# Designing a minibinder against a YbaB/EbfC family protein

The target is a nucleoid-associated protein of the YbaB/EbfC family from Candidatus Buchananbacteria.

Target sequence: MFSKLKQFNDLRHQAHDLQRLLGAERVTVERQGVTVVVDGNQQVISLSIPPELGPATLEQMLPGMFNDATAKVQQLIAQKMQRGEISLPQF

Starting binder sequence: QSKEAFKAKIKRQLKSAINYVKEFLGEDESSEQSVKVRKMAEDAKEDVENGDSSAAEKFLKYLEENYDGDDEIAIILILLRQAFNVFKYLFKQQ

Nothing here has been assayed: all structures and effects on binding are a model's predictions.

## Helices 1 and 4 of the binder

After I75V, predicted affinity is about the same as for the template, the best design so far and at this point the starting sequence. Ile75, in binder helix 4, lies against the target's Phe8, Arg12 and His16. Valine, one carbon shorter, no longer reaches His16, so that contact appears dispensable.

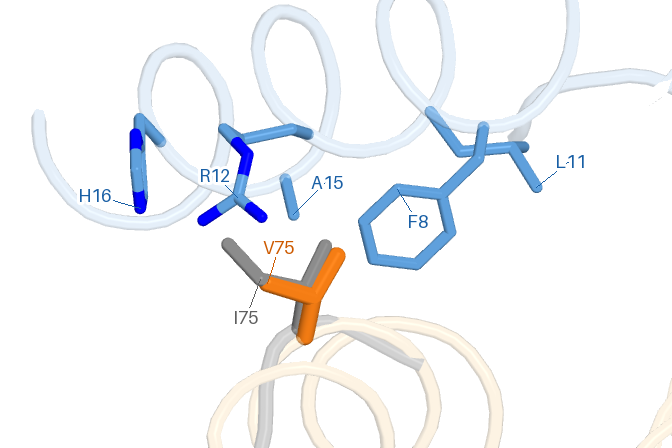
I75V near target Phe8, Arg12 and His16, with the old side chain gray, the new one orange and target residues blue. Each close-up shows one of several predicted models, with close polar atoms joined by dashes; a bond that most other predictions lack is treated as absent in the text.

The K3R design is likely on par with the template in binding. Lysine and arginine are both long and positive, and at this position in helix 1 each only grazes the target's Gln82. Binder Phe6 gains a contact with target Ala78, to no evident effect.

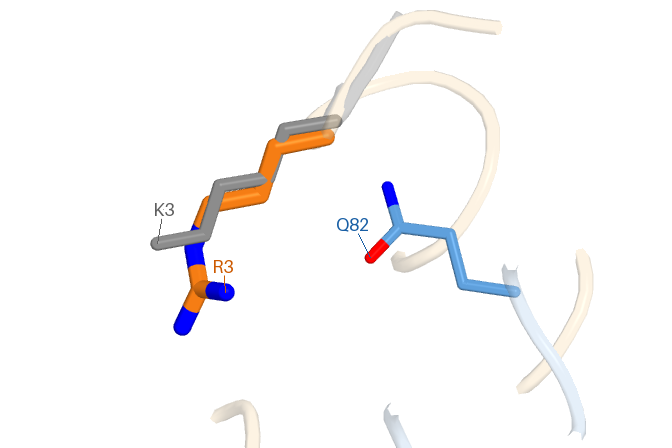
K3R beside target Gln82.

Relative to the template, Y20S/N85L/Y89N greatly weakens the predicted association. In helix 1, Tyr20 covers the target's Leu11 and Phe91, whereas serine reaches only Phe91. In helix 4, replacing Tyr89 with asparagine gives up target Gln74 and Gln75 and keeps Ala78, while Leu85 meets Gln74 as Asn85 did. Removing large aromatic surfaces probably costs packing, although the blame cannot be divided among the changes.

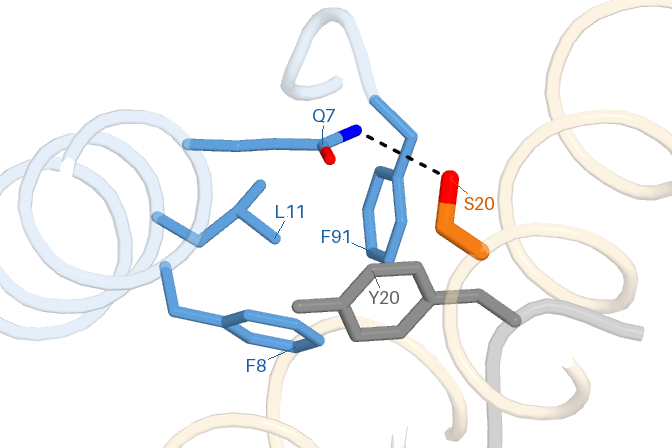
Y20S with target Gln7, Phe8, Leu11 and Phe91.

With S16G/E27A/I75V, the binder likely ranks alongside the template. Glycine removes the hydrogen bond from Ser16, in helix 1, to the backbone of target Phe91, and Ala27 gives up a glancing loop contact with target Lys4. Val75 again misses His16 but here reaches Leu11. A new hydrogen bond from binder Gln13 to the backbone of target Leu88 may offset the losses.

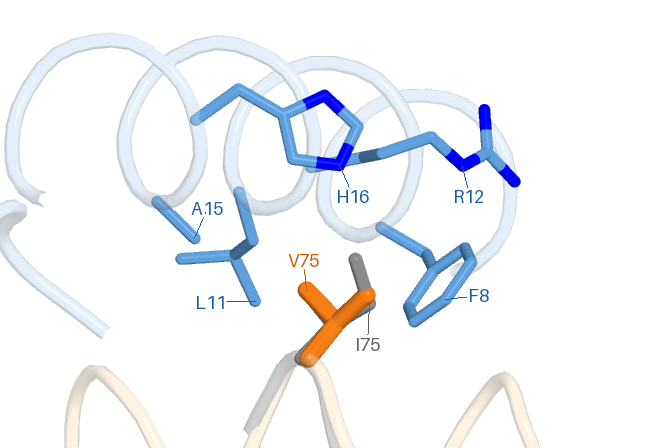
I75V among target Phe8, Leu11, Arg12, Ala15 and His16.

## The face opposite the target's Arg12 and Ala15

Carrying E27Q/I75K/L79E, the binder is predicted to attach far less firmly. Lys75 replaces nonpolar packing with a positive charge close to the target's Arg12. Leu79, in helix 4, sits among target Leu11, Ala15, Pro89 and Phe91; glutamate loses Leu11 and brings a carboxylate into these greasy surroundings, though it hydrogen-bonds to Gln19. Gln27 has no lasting contact. Repulsion and the cost of burying charge are plausible causes, but neither is tested alone.

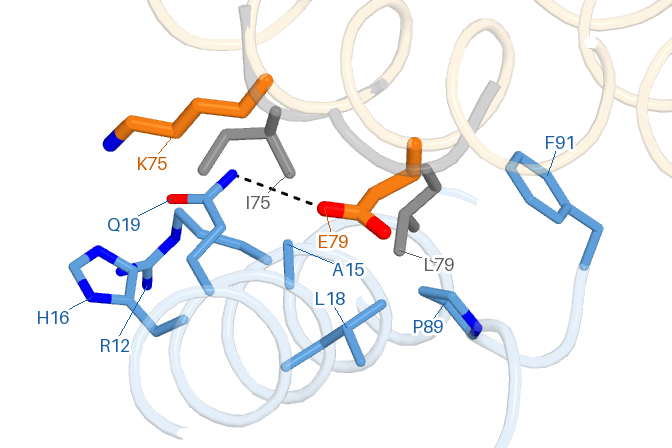
L79E and I75K near target Arg12, Ala15, Gln19, Pro89 and Phe91.

I75M, compared with the template, produces roughly equivalent predicted binding. Methionine keeps the target's Arg12 and His16 and trades Phe8 for Ala15, while binder Phe24 picks up Phe8. Position 75 thus seems to accept nonpolar side chains of several shapes.

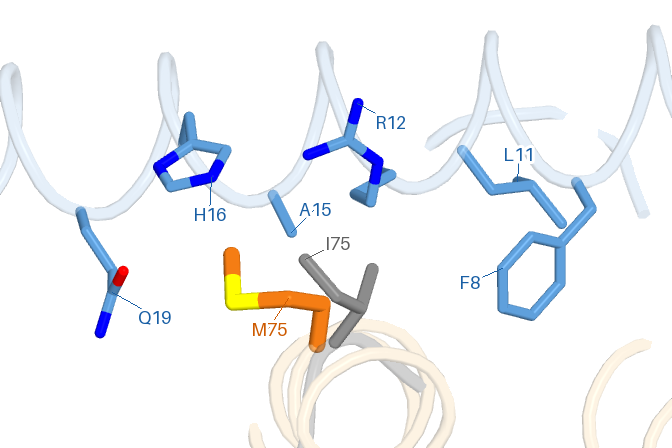
I75M with target Phe8, Arg12, Ala15 and His16.

## Around the target's Leu18 and Phe91

After Q1A/S16L/Q82M, computed affinity is essentially unchanged. In helix 4, methionine extends the contact of binder Gln82 with target Leu18 to Leu22 and Ile77, a nonpolar group that should suit it. However, Leu16 cannot make serine's hydrogen bond to target Phe91, and the N-terminal Ala1 loses a faint contact with the target's Gln82. Gains and losses may cancel, or all may be small.

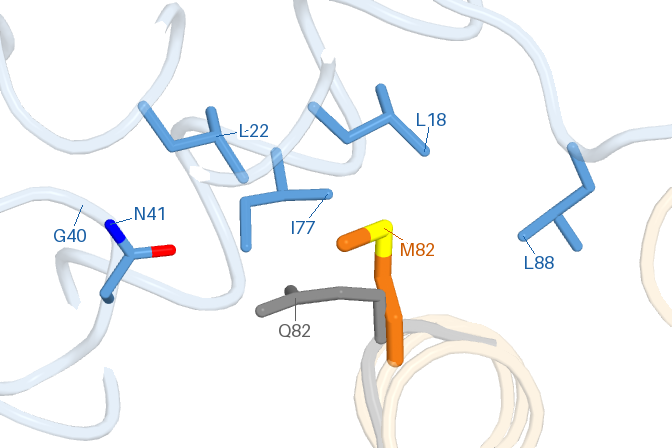
Q82M near target Leu18, Leu22, Ile77 and Leu88.

The Y20W design likely binds about as well as the template. Tryptophan preserves tyrosine's packing on target Leu11 and Phe91 and adds packing and a hydrogen bond with Gln7. Elsewhere some contacts form and others lapse, including those of binder Ile75 with Phe8 and His16. Either aromatic ring appears adequate.

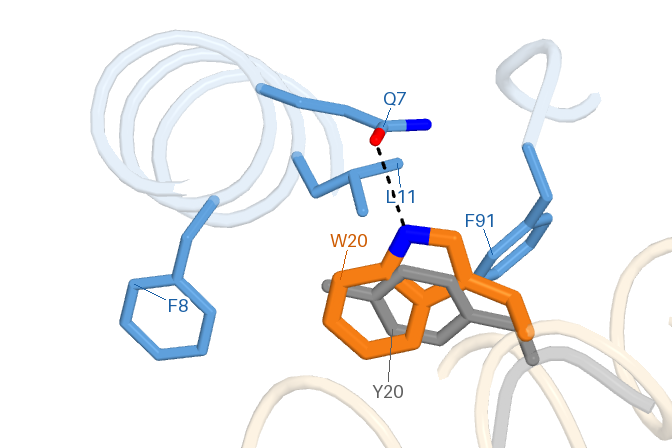
Y20W with target Gln7, Phe8, Leu11 and Phe91.

## The beginning of helix 4

Relative to the template, D71E strengthens the predicted association. Asp71 makes no lasting contact, whereas glutamate, longer by one methylene, just reaches the target's Arg12. The contact is slight, but bringing a negative charge nearer to arginine is a reasonable explanation. This design becomes the template.

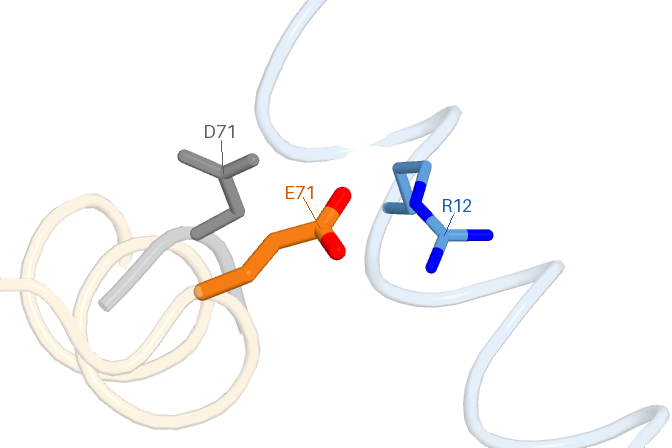
D71E beside target Arg12.

With E72T, the binder likely ranks level with the new template. Threonine rests on the target's Phe8 as glutamate did, which suggests that this contact needs neither a long side chain nor a charge. Glu72 is retained.

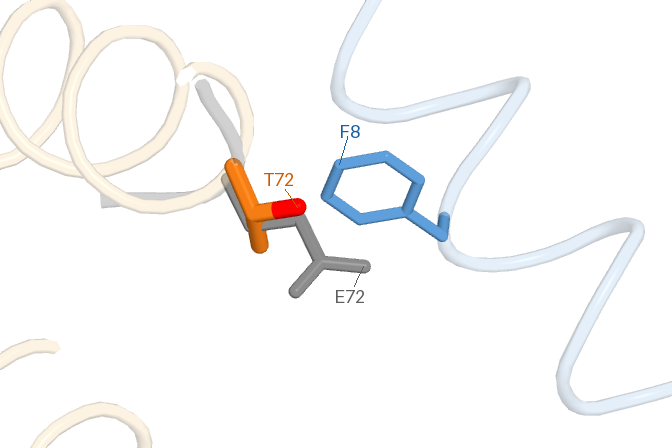
E72T against target Phe8.

## Opposite the target's Gln74 to Gln82

Carrying N85G, the binder is expected to attach more firmly. Asn85, in helix 4, lies against target Gln74, which glycine scarcely touches. The contacts do not explain the gain, and glycine usually destabilizes a helix; perhaps removing the side chain lets the surfaces settle together. Gly85 joins Glu71 in the template.

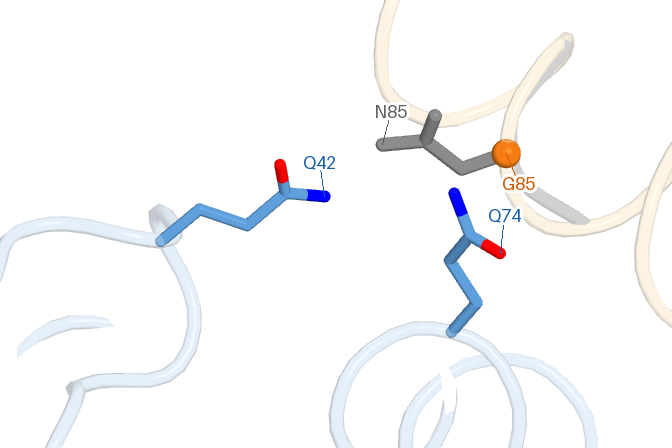
N85G near target Gln42 and Gln74.

V86A, compared with the template, produces looser predicted binding. Val86, in helix 4, packs against the target's Ile77, Ala78 and Met81, but alanine reaches only Ala78. New contacts from binder Ile75 and Ala83 apparently fail to make up for the lost nonpolar packing in this background.

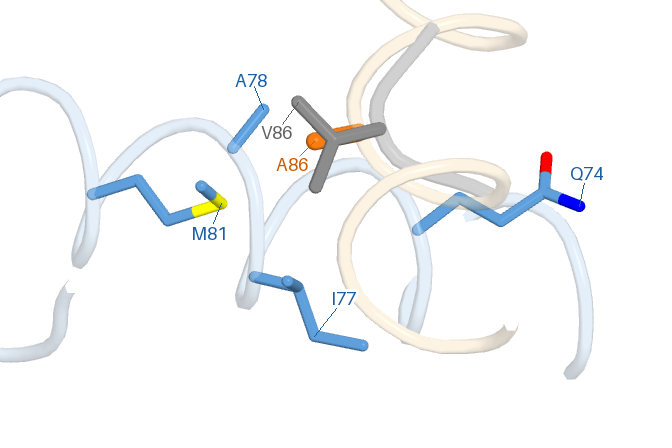
V86A with target Gln74, Ile77, Ala78 and Met81.

After F6M/E72I/I78D, predicted affinity is lower. Met6 keeps the contacts of Phe6 with target Met81 and Gln82, and Ile72 stays on Phe8. The clearest local difference is in helix 4, where Ile78 lies on target Ala15 and Gln19 but aspartate only brushes Gln19. Binder Gln82 also loses Leu18 and Leu22, and binder Ile10 loses Met81. Asp78 is a plausible culprit, though it is not isolated.

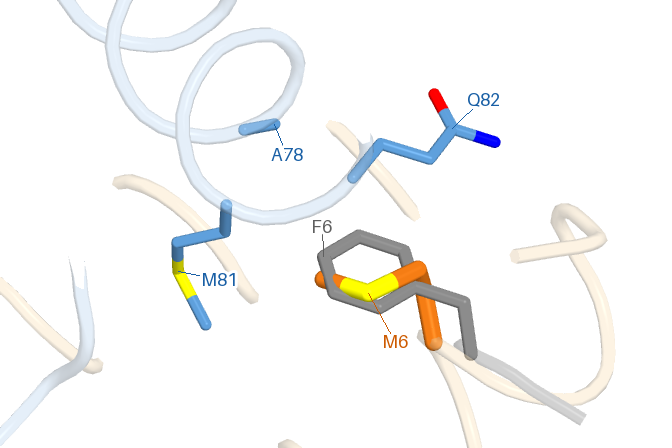
F6M beside target Ala78, Met81 and Gln82.

K3R, now tested alongside Glu71 and Gly85, is again likely on par with the template in binding. Both side chains remain at the fringe of the target's Gln82, consistent with a minor role for this position.

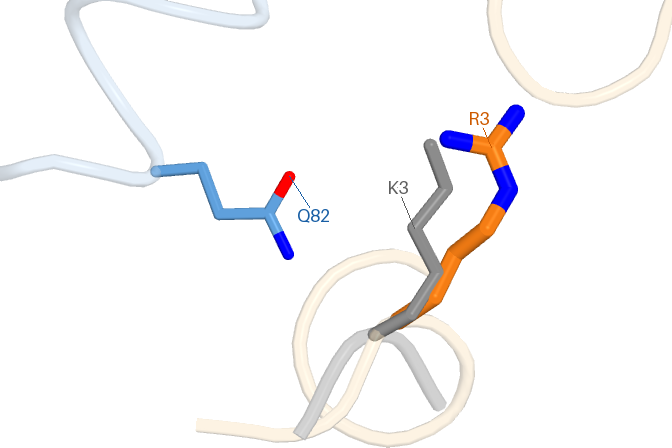
K3R near target Gln82.

Relative to the template, A17I/V86I/K92L hardly alters the predicted association. Ile17 meets target Phe91 as alanine did, and Ile86 covers the same Ile77, Ala78 and Met81 as valine, so the added bulk finds no new partners. Leu92 drops a marginal contact with target Ala71, and binder Ser16 loses its hydrogen bond.

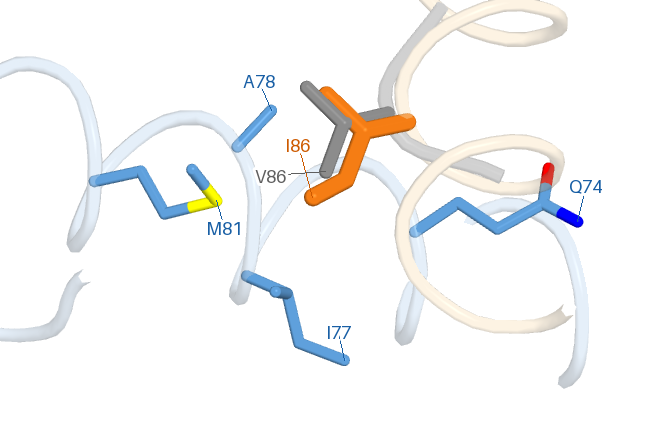
V86I with target Gln74, Ile77, Ala78 and Met81.

## Along the length of helix 4

With E71Y/E72F/G85Q, the binder likely ranks below the template. In the current template Glu71 forms a salt bridge with target Arg12; tyrosine packs on Arg12 and Phe8 but cannot pair with the charge. Phe72 stays on Phe8, and Gln85 packs against and hydrogen-bonds to target Gln74. Despite these contacts, the design removes both residues that helped individually, which may account for the decline.

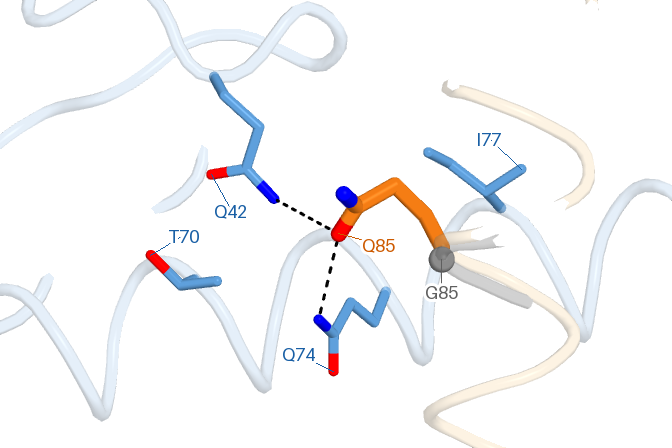
G85Q near target Gln42, Thr70, Gln74 and Ile77.

Carrying I75V/Q82I/V86A, the binder is predicted to attach more firmly. Ile82 keeps the contacts of binder Gln82 with target Leu18 and Leu22 and adds Leu88, placing a branched hydrocarbon among leucines. Val75 gives up His16, and Ala86 again touches only Ala78. Elsewhere, binder Gln13 gains target Leu88, binder Lys88 gains target Gln74, and Ser16 loses its hydrogen bond.

Since I75V alone was neutral on the starting sequence and V86A alone was unfavorable, Ile82 is a tempting explanation. It is never tested by itself, however, and may depend on the smaller neighbor one helical turn away. All three changes enter the template.

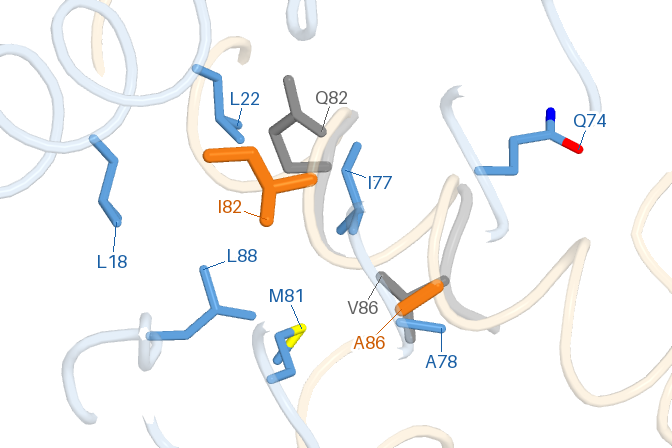
Q82I and V86A with target Leu18, Leu22, Ile77, Ala78, Met81 and Leu88.

## Beside the target's Phe91

S16G, compared with the template, produces about equivalent predicted binding. By now Ser16 only skims target Phe91, and glycine does likewise, so there is little to lose. Serine stays.

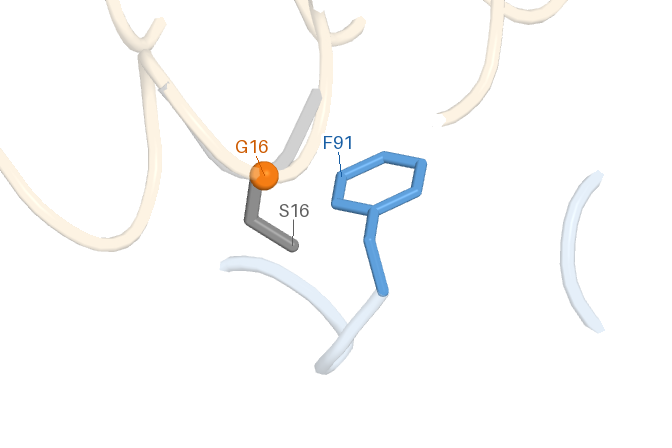
S16G beside target Phe91.

## What the target wants from a binder

The best design is the starting sequence with D71E/I75V/Q82I/N85G/V86A. It is predicted to bind far better than the start, with a confidently modelled interface.

Final binder sequence: QSKEAFKAKIKRQLKSAINYVKEFLGEDESSEQSVKVRKMAEDAKEDVENGDSSAAEKFLKYLEENYDGDEEIAVILILLRIAFGAFKYLFKQQ

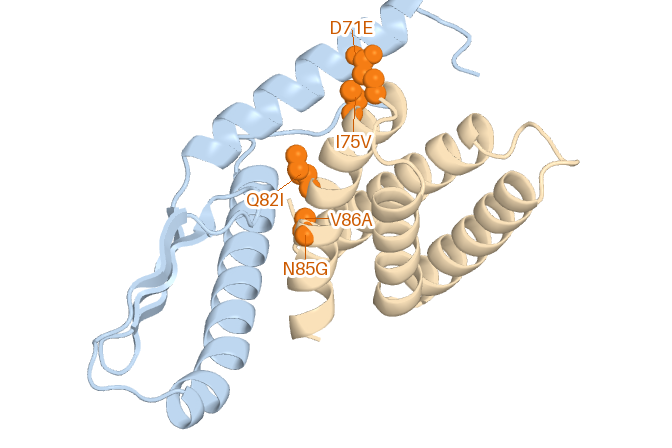
The final complex, with the target pale blue, the binder pale orange and side chains that differ from the start shown as orange spheres.

The predictions favor a largely nonpolar face on helix 4. Binder position 75 takes valine, isoleucine or methionine beside target Arg12. Ile78 covers target Ala15 and Gln19, Leu79 covers Ala15, Leu88, Pro89 and Phe91, and Ile82 sits among Leu18, Leu22 and Leu88. Aromatic residues flank this face: binder Phe6 on target Met81 and Gln82, tyrosine or tryptophan at 20 on Leu11 and Phe91, and Tyr89 on Gln74, Gln75 and Ala78.

At the edges, the predictions favor glutamate at binder position 71, within reach of target Arg12, and glycine at 85, opposite target Gln74. Position 86 depends on context: valine is preferred to alanine while the binder has Gln82, yet alanine is accommodated alongside Val75 and Ile82. Binder positions 3, 16 and 72 tolerate the single changes tried.

The features to avoid are charge at binder positions 75, 78 and 79, small polar replacements for Tyr20 and Tyr89, and loss of the acidic partner for target Arg12. Each warning rests on designs with several changes, so the individual costs remain uncertain.